# Reshaping a nanobody against a 2Fe-2S protein

The target is a 2Fe-2S iron-sulfur cluster-binding protein from Novosphingobium sp.: MVRIVFRDEACRMHEIDAEPDVSLMENAKARGMDGIEAECGGSMNCGTCQVYIAEPWFSTIAPASAMDAEMVEYTRYPRPTSRLSCQIVVTEAMDGLEVGIPKAQR

The starting binder is a nanobody of 116 residues: EVQLQASGGGLVQAGGSLRLSCAASRSIASDATLGWYRQAPGKQRELVASIVTIGRTIYPDSVKGRFAISRDNAENTVYLQMNSLKPEDTAVYYCNTSHVFDPDFWGQGTQVTVSS

Computed backbone of the complex, before any changes:
Amino acid sequence: MVRIVFRDEACRMHEIDAEPDVSLMENAKARGMDGIEAECGGSMNCGTCQVYIAEPWFSTIAPASAMDAEMVEYTRYPRPTSRLSCQIVVTEAMDGLEVGIPKAQR
Amino acid sequence: EVQLQASGGGLVQAGGSLRLSCAASRSIASDATLGWYRQAPGKQRELVASIVTIGRTIYPDSVKGRFAISRDNAENTVYLQMNSLKPEDTAVYYCNTSHVFDPDFWGQGTQVTVSS
């Protein structure tokens, strides 16, 4: 069981029990987290799956590929801690992971 | 702005103990993660202890059972108790706070040297 905490800028908190080996985006969608669902309806706009990752996980999870890091630069509210949630595969080490949801995806 | 200062390092013989302190310039938010990291010369900075927002403590295997992180919110201070020290624990130790919507804050480090 991997507990993941999502927060938005309005201080709302939502905790999910994530399945390891499944992407963060897929886990969030399966549990009804509407704040990071990609509104592109497919693959048209990966920037709608942006999240912010807190330490210690930002420094310890697999780094973004060069292409993924470039895609983040085209999101609406990029931060140095930005990642694309579809590119993060949940692991057991992520129990307690803190994820920030941008105030707007586009 | 939060300024963080790590202190309490020094020279200690293998098997010894040290307690590091990290003082913050103002209150640390209760929903921020706290961590201690170390960097030996020529190596990447690595996590040695963290308290995450759900209250879980995280330690890598290299220090698990030997190091303990704690916090004192009244004193705005984070501690790292290091027991059974080994020469490979020699490094500069840093503390930080992290919050998903705020910039990370890193303190100046404190040197820990463990002699054999």

The site on the target spans strand residues, including Arg3, Arg7 and Glu98 through Ile101, the helical Pro56 and Trp57, and loop residues such as Glu55 and Asp95. The nanobody meets it with all three CDR loops and the framework residue Leu47. Numbering runs sequentially along each chain rather than by an antibody scheme.

Every structure and binding outcome here comes from computation rather than experiment. Each mutant is made from the baseline, the best design up to that point, and compared with it.

## The CDR3 loop and the edge of CDR2

Is binding tighter or looser after Val100→Ile in CDR3? Neither, by the prediction, so the baseline stays. Valine lies against the target's Arg7, Ala54, Glu98, Val99 and Gly100. Isoleucine offers similar branched, nonpolar chemistry with an extra carbon, but the mutant's placement is too uncertain to say whether it sits the same way.

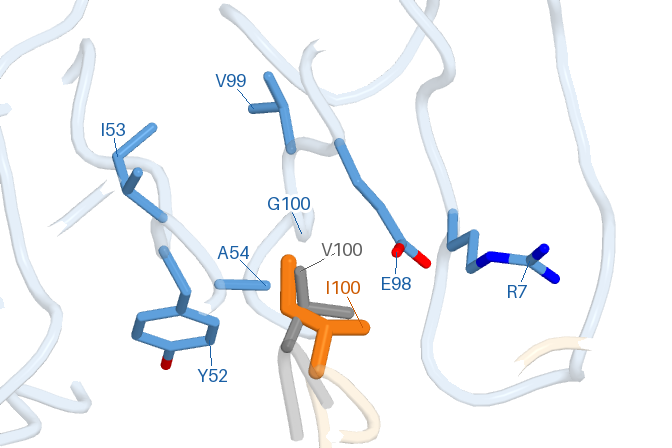
Val100→Ile near the target's Arg7, Ala54 and Glu98 through Gly100, with the old side chain gray, the new one orange and target residues blue. These views use one predicted model apiece and draw its polar contacts as dashes; only those that persist from model to model count as bonds in the text.

Is Asp102→Gly, also in CDR3, a gain, a loss or neutral? A predicted gain, and the mutant becomes the baseline. Neither residue makes a lasting contact with the target. Elsewhere, the binder's Thr53 gains a hydrogen bond to target Arg7, while its Val52 leaves target Pro56. A more flexible loop or one less negative charge might help, but the contacts do not settle the cause.

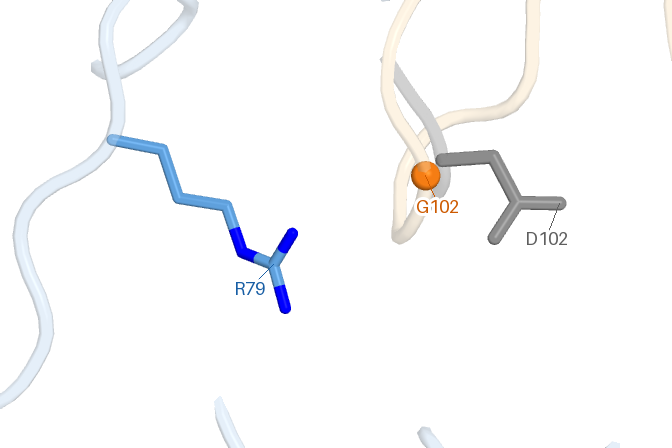
Asp102→Gly, shown with the target's Arg79.

If Arg56→Ile in CDR2 were the only difference, would binding stay the same? No, it is predicted to increase, and this change is kept. Arginine forms a salt bridge with the target's Asp95. Isoleucine gives that up, but still rests against Asp95 and also reaches target Arg3. An exposed salt bridge can be worth little, and an uncharged side chain may suit a spot that has a positive neighbor as well as a negative one.

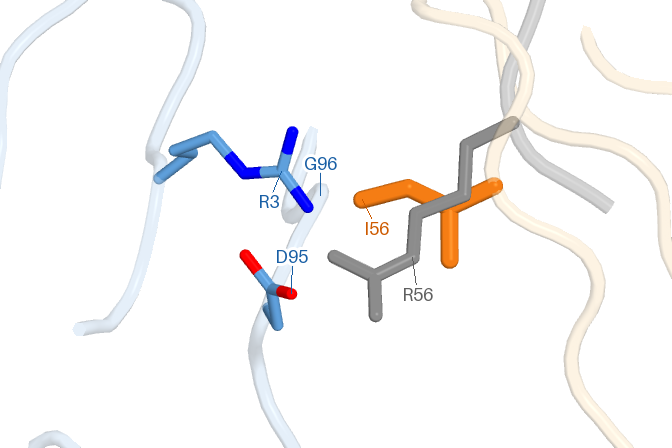
Arg56→Ile beside the target's Arg3, Asp95 and Gly96.

## CDR3 against Glu55 and the strands

How would Ser98→Gly change the interaction? It is predicted to weaken it, so serine stays. Serine touches the target's Glu55 and hydrogen-bonds to its backbone, whereas glycine has no side chain and holds no contact. The binder's Val100 also shifts from target Glu98 toward Tyr52, suggesting that the hydroxyl helps seat the loop.

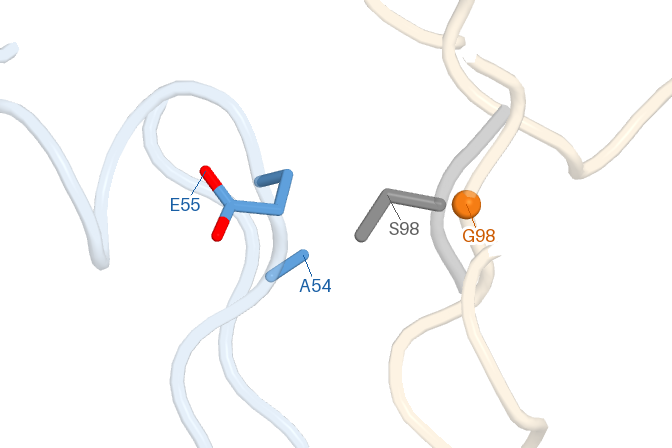
Ser98→Gly next to the target's Ala54 and Glu55.

True or false: Val100→Ala binds about as well as the baseline? False; it is modelled to bind worse and is set aside. Valine's packing on the target's Arg7, Ala54 and Glu98 through Gly100 disappears. Alanine instead touches target Tyr52 and makes a backbone hydrogen bond to Thr81, while binder Val52 picks up target Gly96. These apparently cannot replace the surface valine covers.

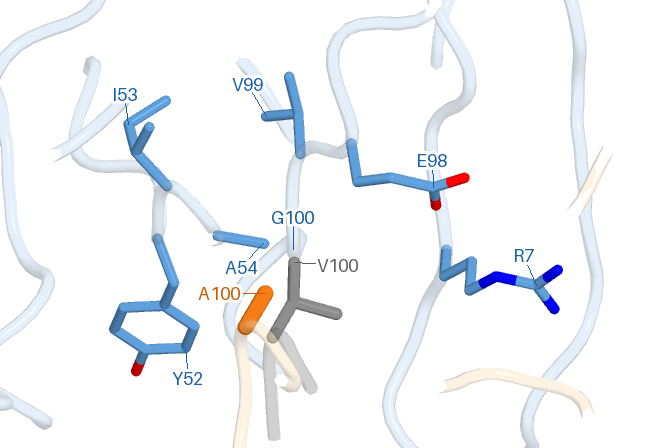
Val100→Ala among the target's Arg7, Tyr52, Ala54 and Glu98 through Gly100.

Tighter or looser with Val100→Ser? Looser in the model, and valine remains. Serine loses the same packing and touches only the target's Tyr52. Its hydroxyl finds no hydrogen-bond partner on the target, so it probably shares alanine's problem of being too small.

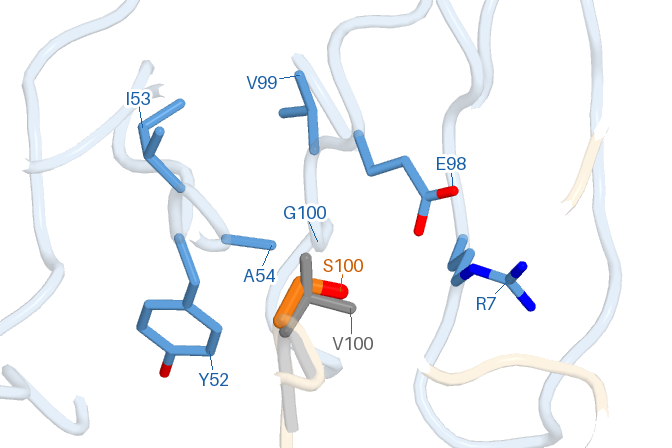
Val100→Ser with the target's Arg7, Tyr52 and Glu98 through Gly100.

Would you call Val100→His a gain, a loss or neutral? A large predicted loss, leaving the baseline in place. The mutant has no reliable pose, so its contacts cannot be compared with valine's. Taken together, the changes here suggest a niche for a medium-sized aliphatic side chain, which a flat, polar ring fits poorly.

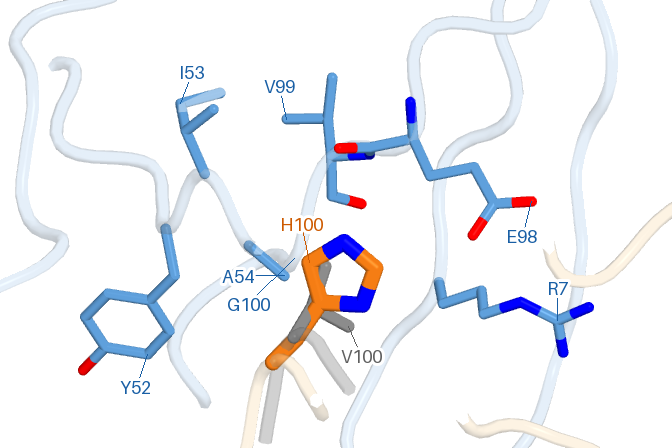
Val100→His near the target's Arg7, Ala54, Glu98 and Val99.

With Phe101→Val as the only difference, would binding hold steady? No, it is expected to decrease, and the change is dropped. Phenylalanine spreads across the target's Arg7, Asp8, Glu9, Tyr52, Gly100 and Ile101, and its backbone hydrogen-bonds to Arg79. The model cannot place the mutant with confidence, but a short, branched side chain plausibly lacks the reach to span this patch.

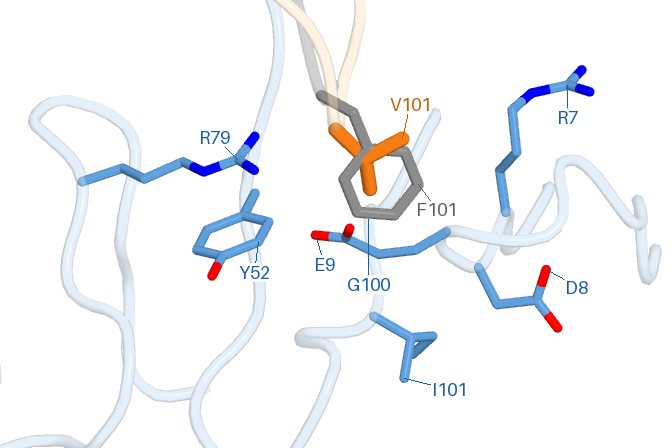
Phe101→Val facing the target's Arg7 through Glu9, Tyr52, Arg79 and Ile101.

## CDR2 beside Pro56 and Trp57

What would Ile58→Val do to the interaction? Little, according to the prediction, so isoleucine stays. Both residues lean on the target's Trp57. The binder's Thr33 and Ser98 lose their hold on target Glu55, while its Val52 gains target Gly96 and its Val100 gains Tyr52. These shifts may offset one another.

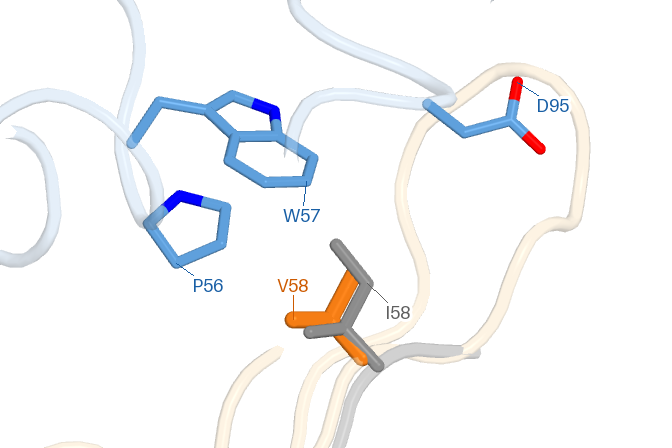
Ile58→Val beside the target's Pro56, Trp57 and Asp95.

Is it true that Ser50→Arg binds about as well as the baseline? No; it is predicted to bind far worse and is discarded. The small serine sits directly against the target's Pro56. Target Glu55 might seem an inviting partner for arginine, but the mutant yields no dependable pose. The likeliest reading is that a long, charged side chain has no room here.

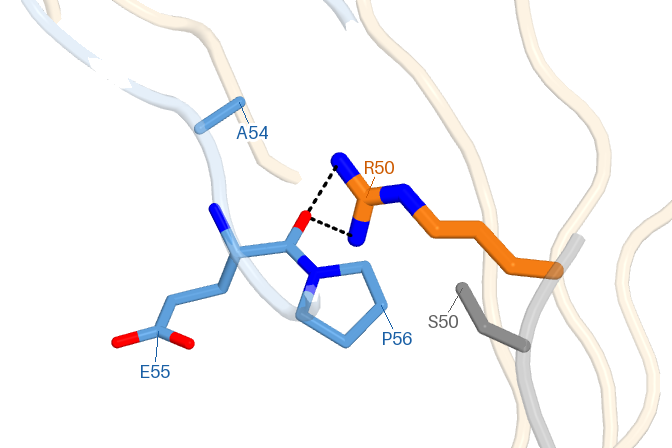
Ser50→Arg next to the target's Ala54, Glu55 and Pro56.

Does Val52→Gly make binding tighter or looser? Tighter, as computed, giving a new baseline. Valine packs against the target's Trp57, while glycine only grazes target Glu98. The binder's Ile54 now reaches target Glu15 and its Ile56 reaches Gly96, although its Thr33 loses a hydrogen bond to the backbone of target Glu55. Removing a side chain may let the rest of CDR2 settle closer.

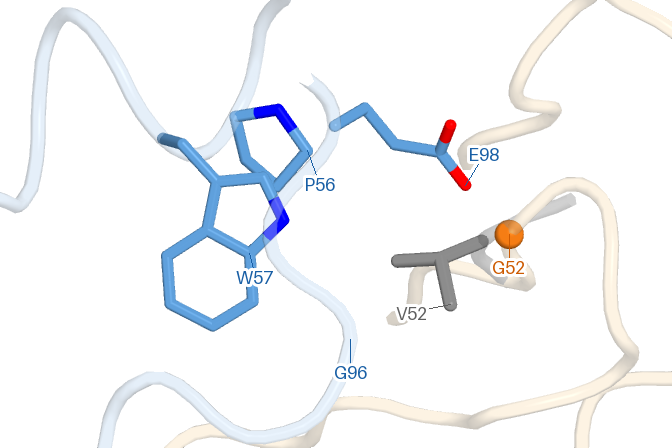
Val52→Gly with the target's Pro56, Trp57, Gly96 and Glu98.

## CDR1 and the contacts around Glu55 and Glu98

Gain, loss or neutral for Ala29→Leu in CDR1? Neutral in the prediction, and alanine stays. Neither side chain engages the target consistently, so the added nonpolar bulk seems to have nothing to cover. The binder's Asp31 stops packing on target Arg7, at no evident cost.

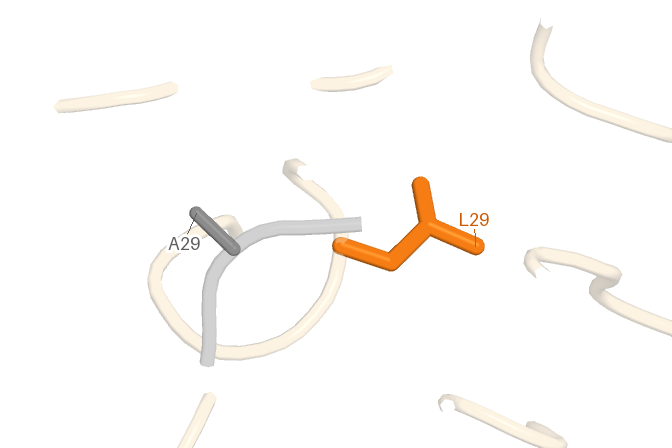
Ala29→Leu, with no target residue close enough to be drawn.

If only Ser98→Thr were changed in CDR3, would binding be the same? No, it is predicted to increase, and threonine joins the baseline. It preserves serine's packing on the target's Glu55 and the hydrogen bond to that backbone. Binder Thr33 gains a hydrogen bond to target Glu98, while binder Ile54 and Val100 release target Glu15 and Ala54, respectively. The added methyl may steady the loop while keeping the hydroxyl in place.

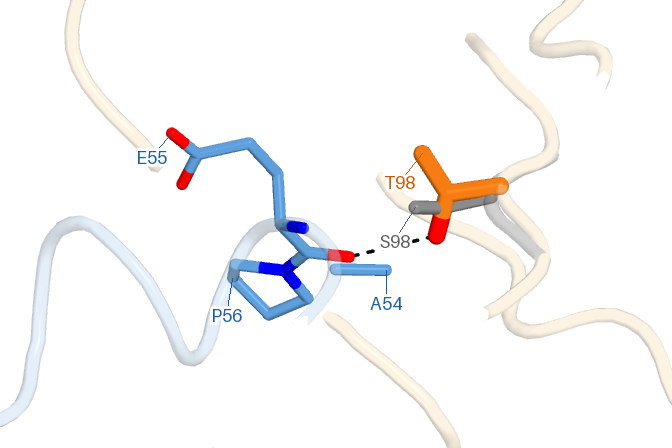
Ser98→Thr against the target's Ala54, Glu55 and Pro56.

How would Thr33→Arg in CDR1 alter the interaction? It would weaken it greatly, the model says, so threonine stays. In place of threonine's hydrogen bond to the target's Glu98, arginine forms a salt bridge there, packs on Pro56 and Trp57, and bonds to the backbone of Gly96. Binder Ile54 regains target Glu15, and binder Thr98 stops packing on target Glu55. The richer contacts do not explain the outcome; burying such a large, charged group may cost more than they return.

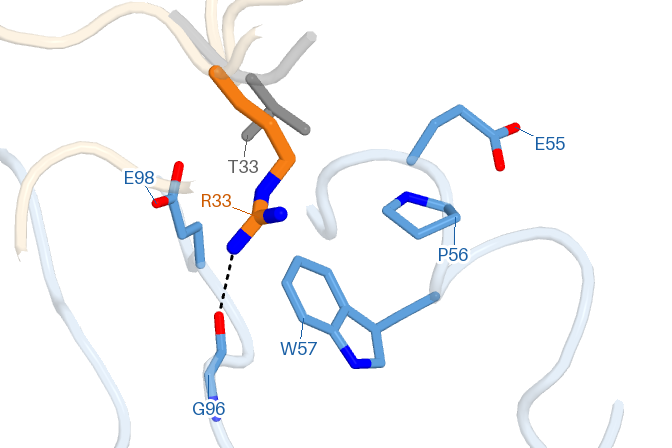
Thr33→Arg among the target's Glu55, Pro56, Trp57, Gly96 and Glu98.

True or false: Thr53→Ser in CDR2 binds about as well as the baseline? True, as predicted, and the baseline is unchanged. Serine keeps the hydrogen bonds to the target's Arg7 and Glu98, including the backbone bond to Glu98, but loses threonine's packing on both. Binder Thr33 also lets go of target Glu98. The hydroxyl appears to matter more than the methyl here.

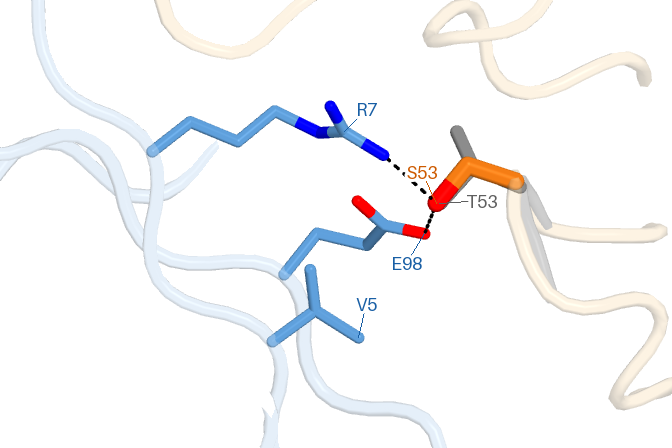
Thr53→Ser with the target's Val5, Arg7 and Glu98.

Tighter or looser after Thr98→Asp in CDR3? Much looser by the computation, so threonine remains. Aspartate still touches the target's Glu55 and bonds to its backbone, but it puts a negative charge beside that glutamate, and repulsion is a plausible cause. Elsewhere, binder Thr33 loses target Glu98, binder Val100 trades target Arg7 for Ala54, and binder Ile54 touches target Glu15.

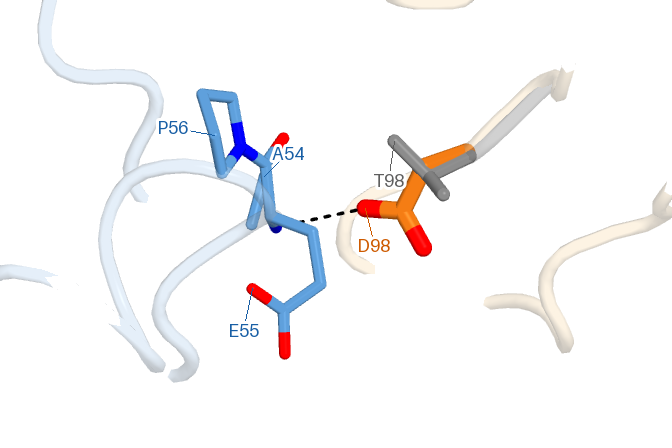
Thr98→Asp beside the target's Ala54, Glu55 and Pro56.

Does Thr33→Asp count as a gain, a loss or neutral? A large predicted loss, and it is not kept. Threonine hydrogen-bonds to the target's Glu98, which aspartate would probably repel, though the mutant's pose is too uncertain to confirm this. With both charges faring badly, the position seems to prefer a small, neutral residue.

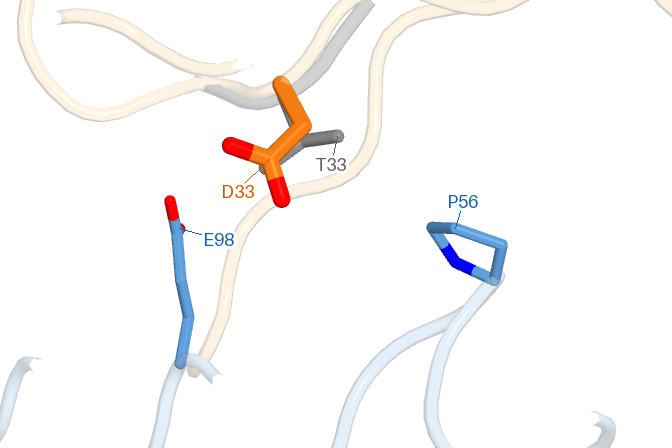
Thr33→Asp, laid onto the earlier design's pose, with the target's Pro56 and Glu98.

## CDR2 and CDR3 together

If Thr53→Ser + Ile58→Leu + Phe101→Gln were made together, would binding remain the same? No, it is predicted to increase, and all three are kept. Ser53 retains the hydrogen bonds to the target's Arg7 and Glu98 without threonine's packing. Leu58 covers target Pro56 as well as Trp57. Gln101 replaces the ring's broad packing with hydrogen bonds to the backbones of target Arg7, Asp8 and Ile101, and rests against Asp8, Glu9 and Cys11.

The backbone bond to target Arg79 passes from binder position 101 to Val100. Binder Asp31 gains a salt bridge with target Arg7, and binder Thr33 loses target Glu98. Glutamine's amide can both donate and accept hydrogen bonds, which suits exposed backbone. Still, no single change earns the credit: Thr53→Ser is neutral alone, and the other two are not tested separately.

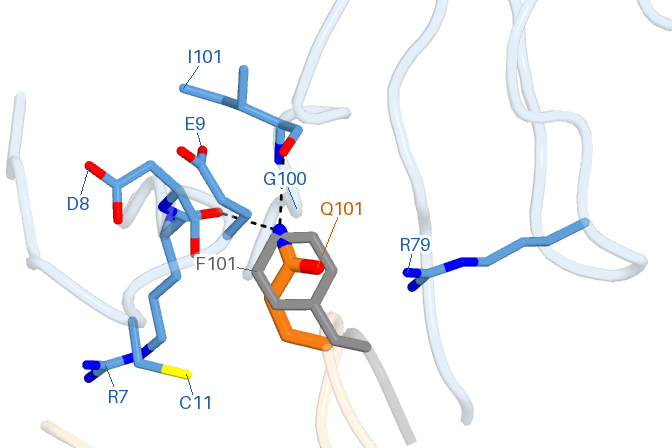
Phe101→Gln with the target's Arg7, Asp8, Glu9, Cys11, Arg79 and Ile101.

## What the target asks of a binder

The best design carries Val52→Gly + Thr53→Ser + Arg56→Ile + Ile58→Leu + Ser98→Thr + Phe101→Gln + Asp102→Gly. It is predicted to bind far better than the starting nanobody, with a confidently modelled interface.

Its sequence is: EVQLQASGGGLVQAGGSLRLSCAASRSIASDATLGWYRQAPGKQRELVASIGSIGITLYPDSVKGRFAISRDNAENTVYLQMNSLKPEDTAVYYCNTTHVQGPDFWGQGTQVTVSS

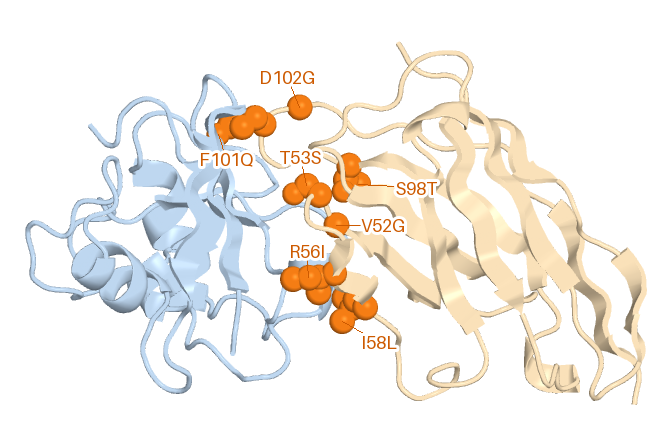
The whole final complex, with the target pale blue, the binder pale orange and side chains that differ from the start as orange spheres.

In CDR3, the predictions favor a medium-sized, branched aliphatic residue at binder position 100, lying on the target's Arg7 and Glu98 through Gly100. Position 101 seems to need reach, supplied by phenylalanine or, in the final combination, glutamine. Position 98 does best with threonine, a neutral hydroxyl partner for the backbone of target Glu55, and position 102 prefers glycine to aspartate.

In CDR2, they favor small residues at 50 and 52, a hydroxyl at 53 between the target's Arg7 and Glu98, and aliphatic side chains at 56, near target Arg3 and Asp95, and at 58, against target Trp57.

They disfavor shrinking binder Val100 or giving it a polar ring, valine at 101, glycine or aspartate at 98, arginine at 50, and either aspartate or arginine at 33. Across this site, a compact fit and neutral hydrogen bonding are predicted to serve better than added charge, even when that charge forms a salt bridge.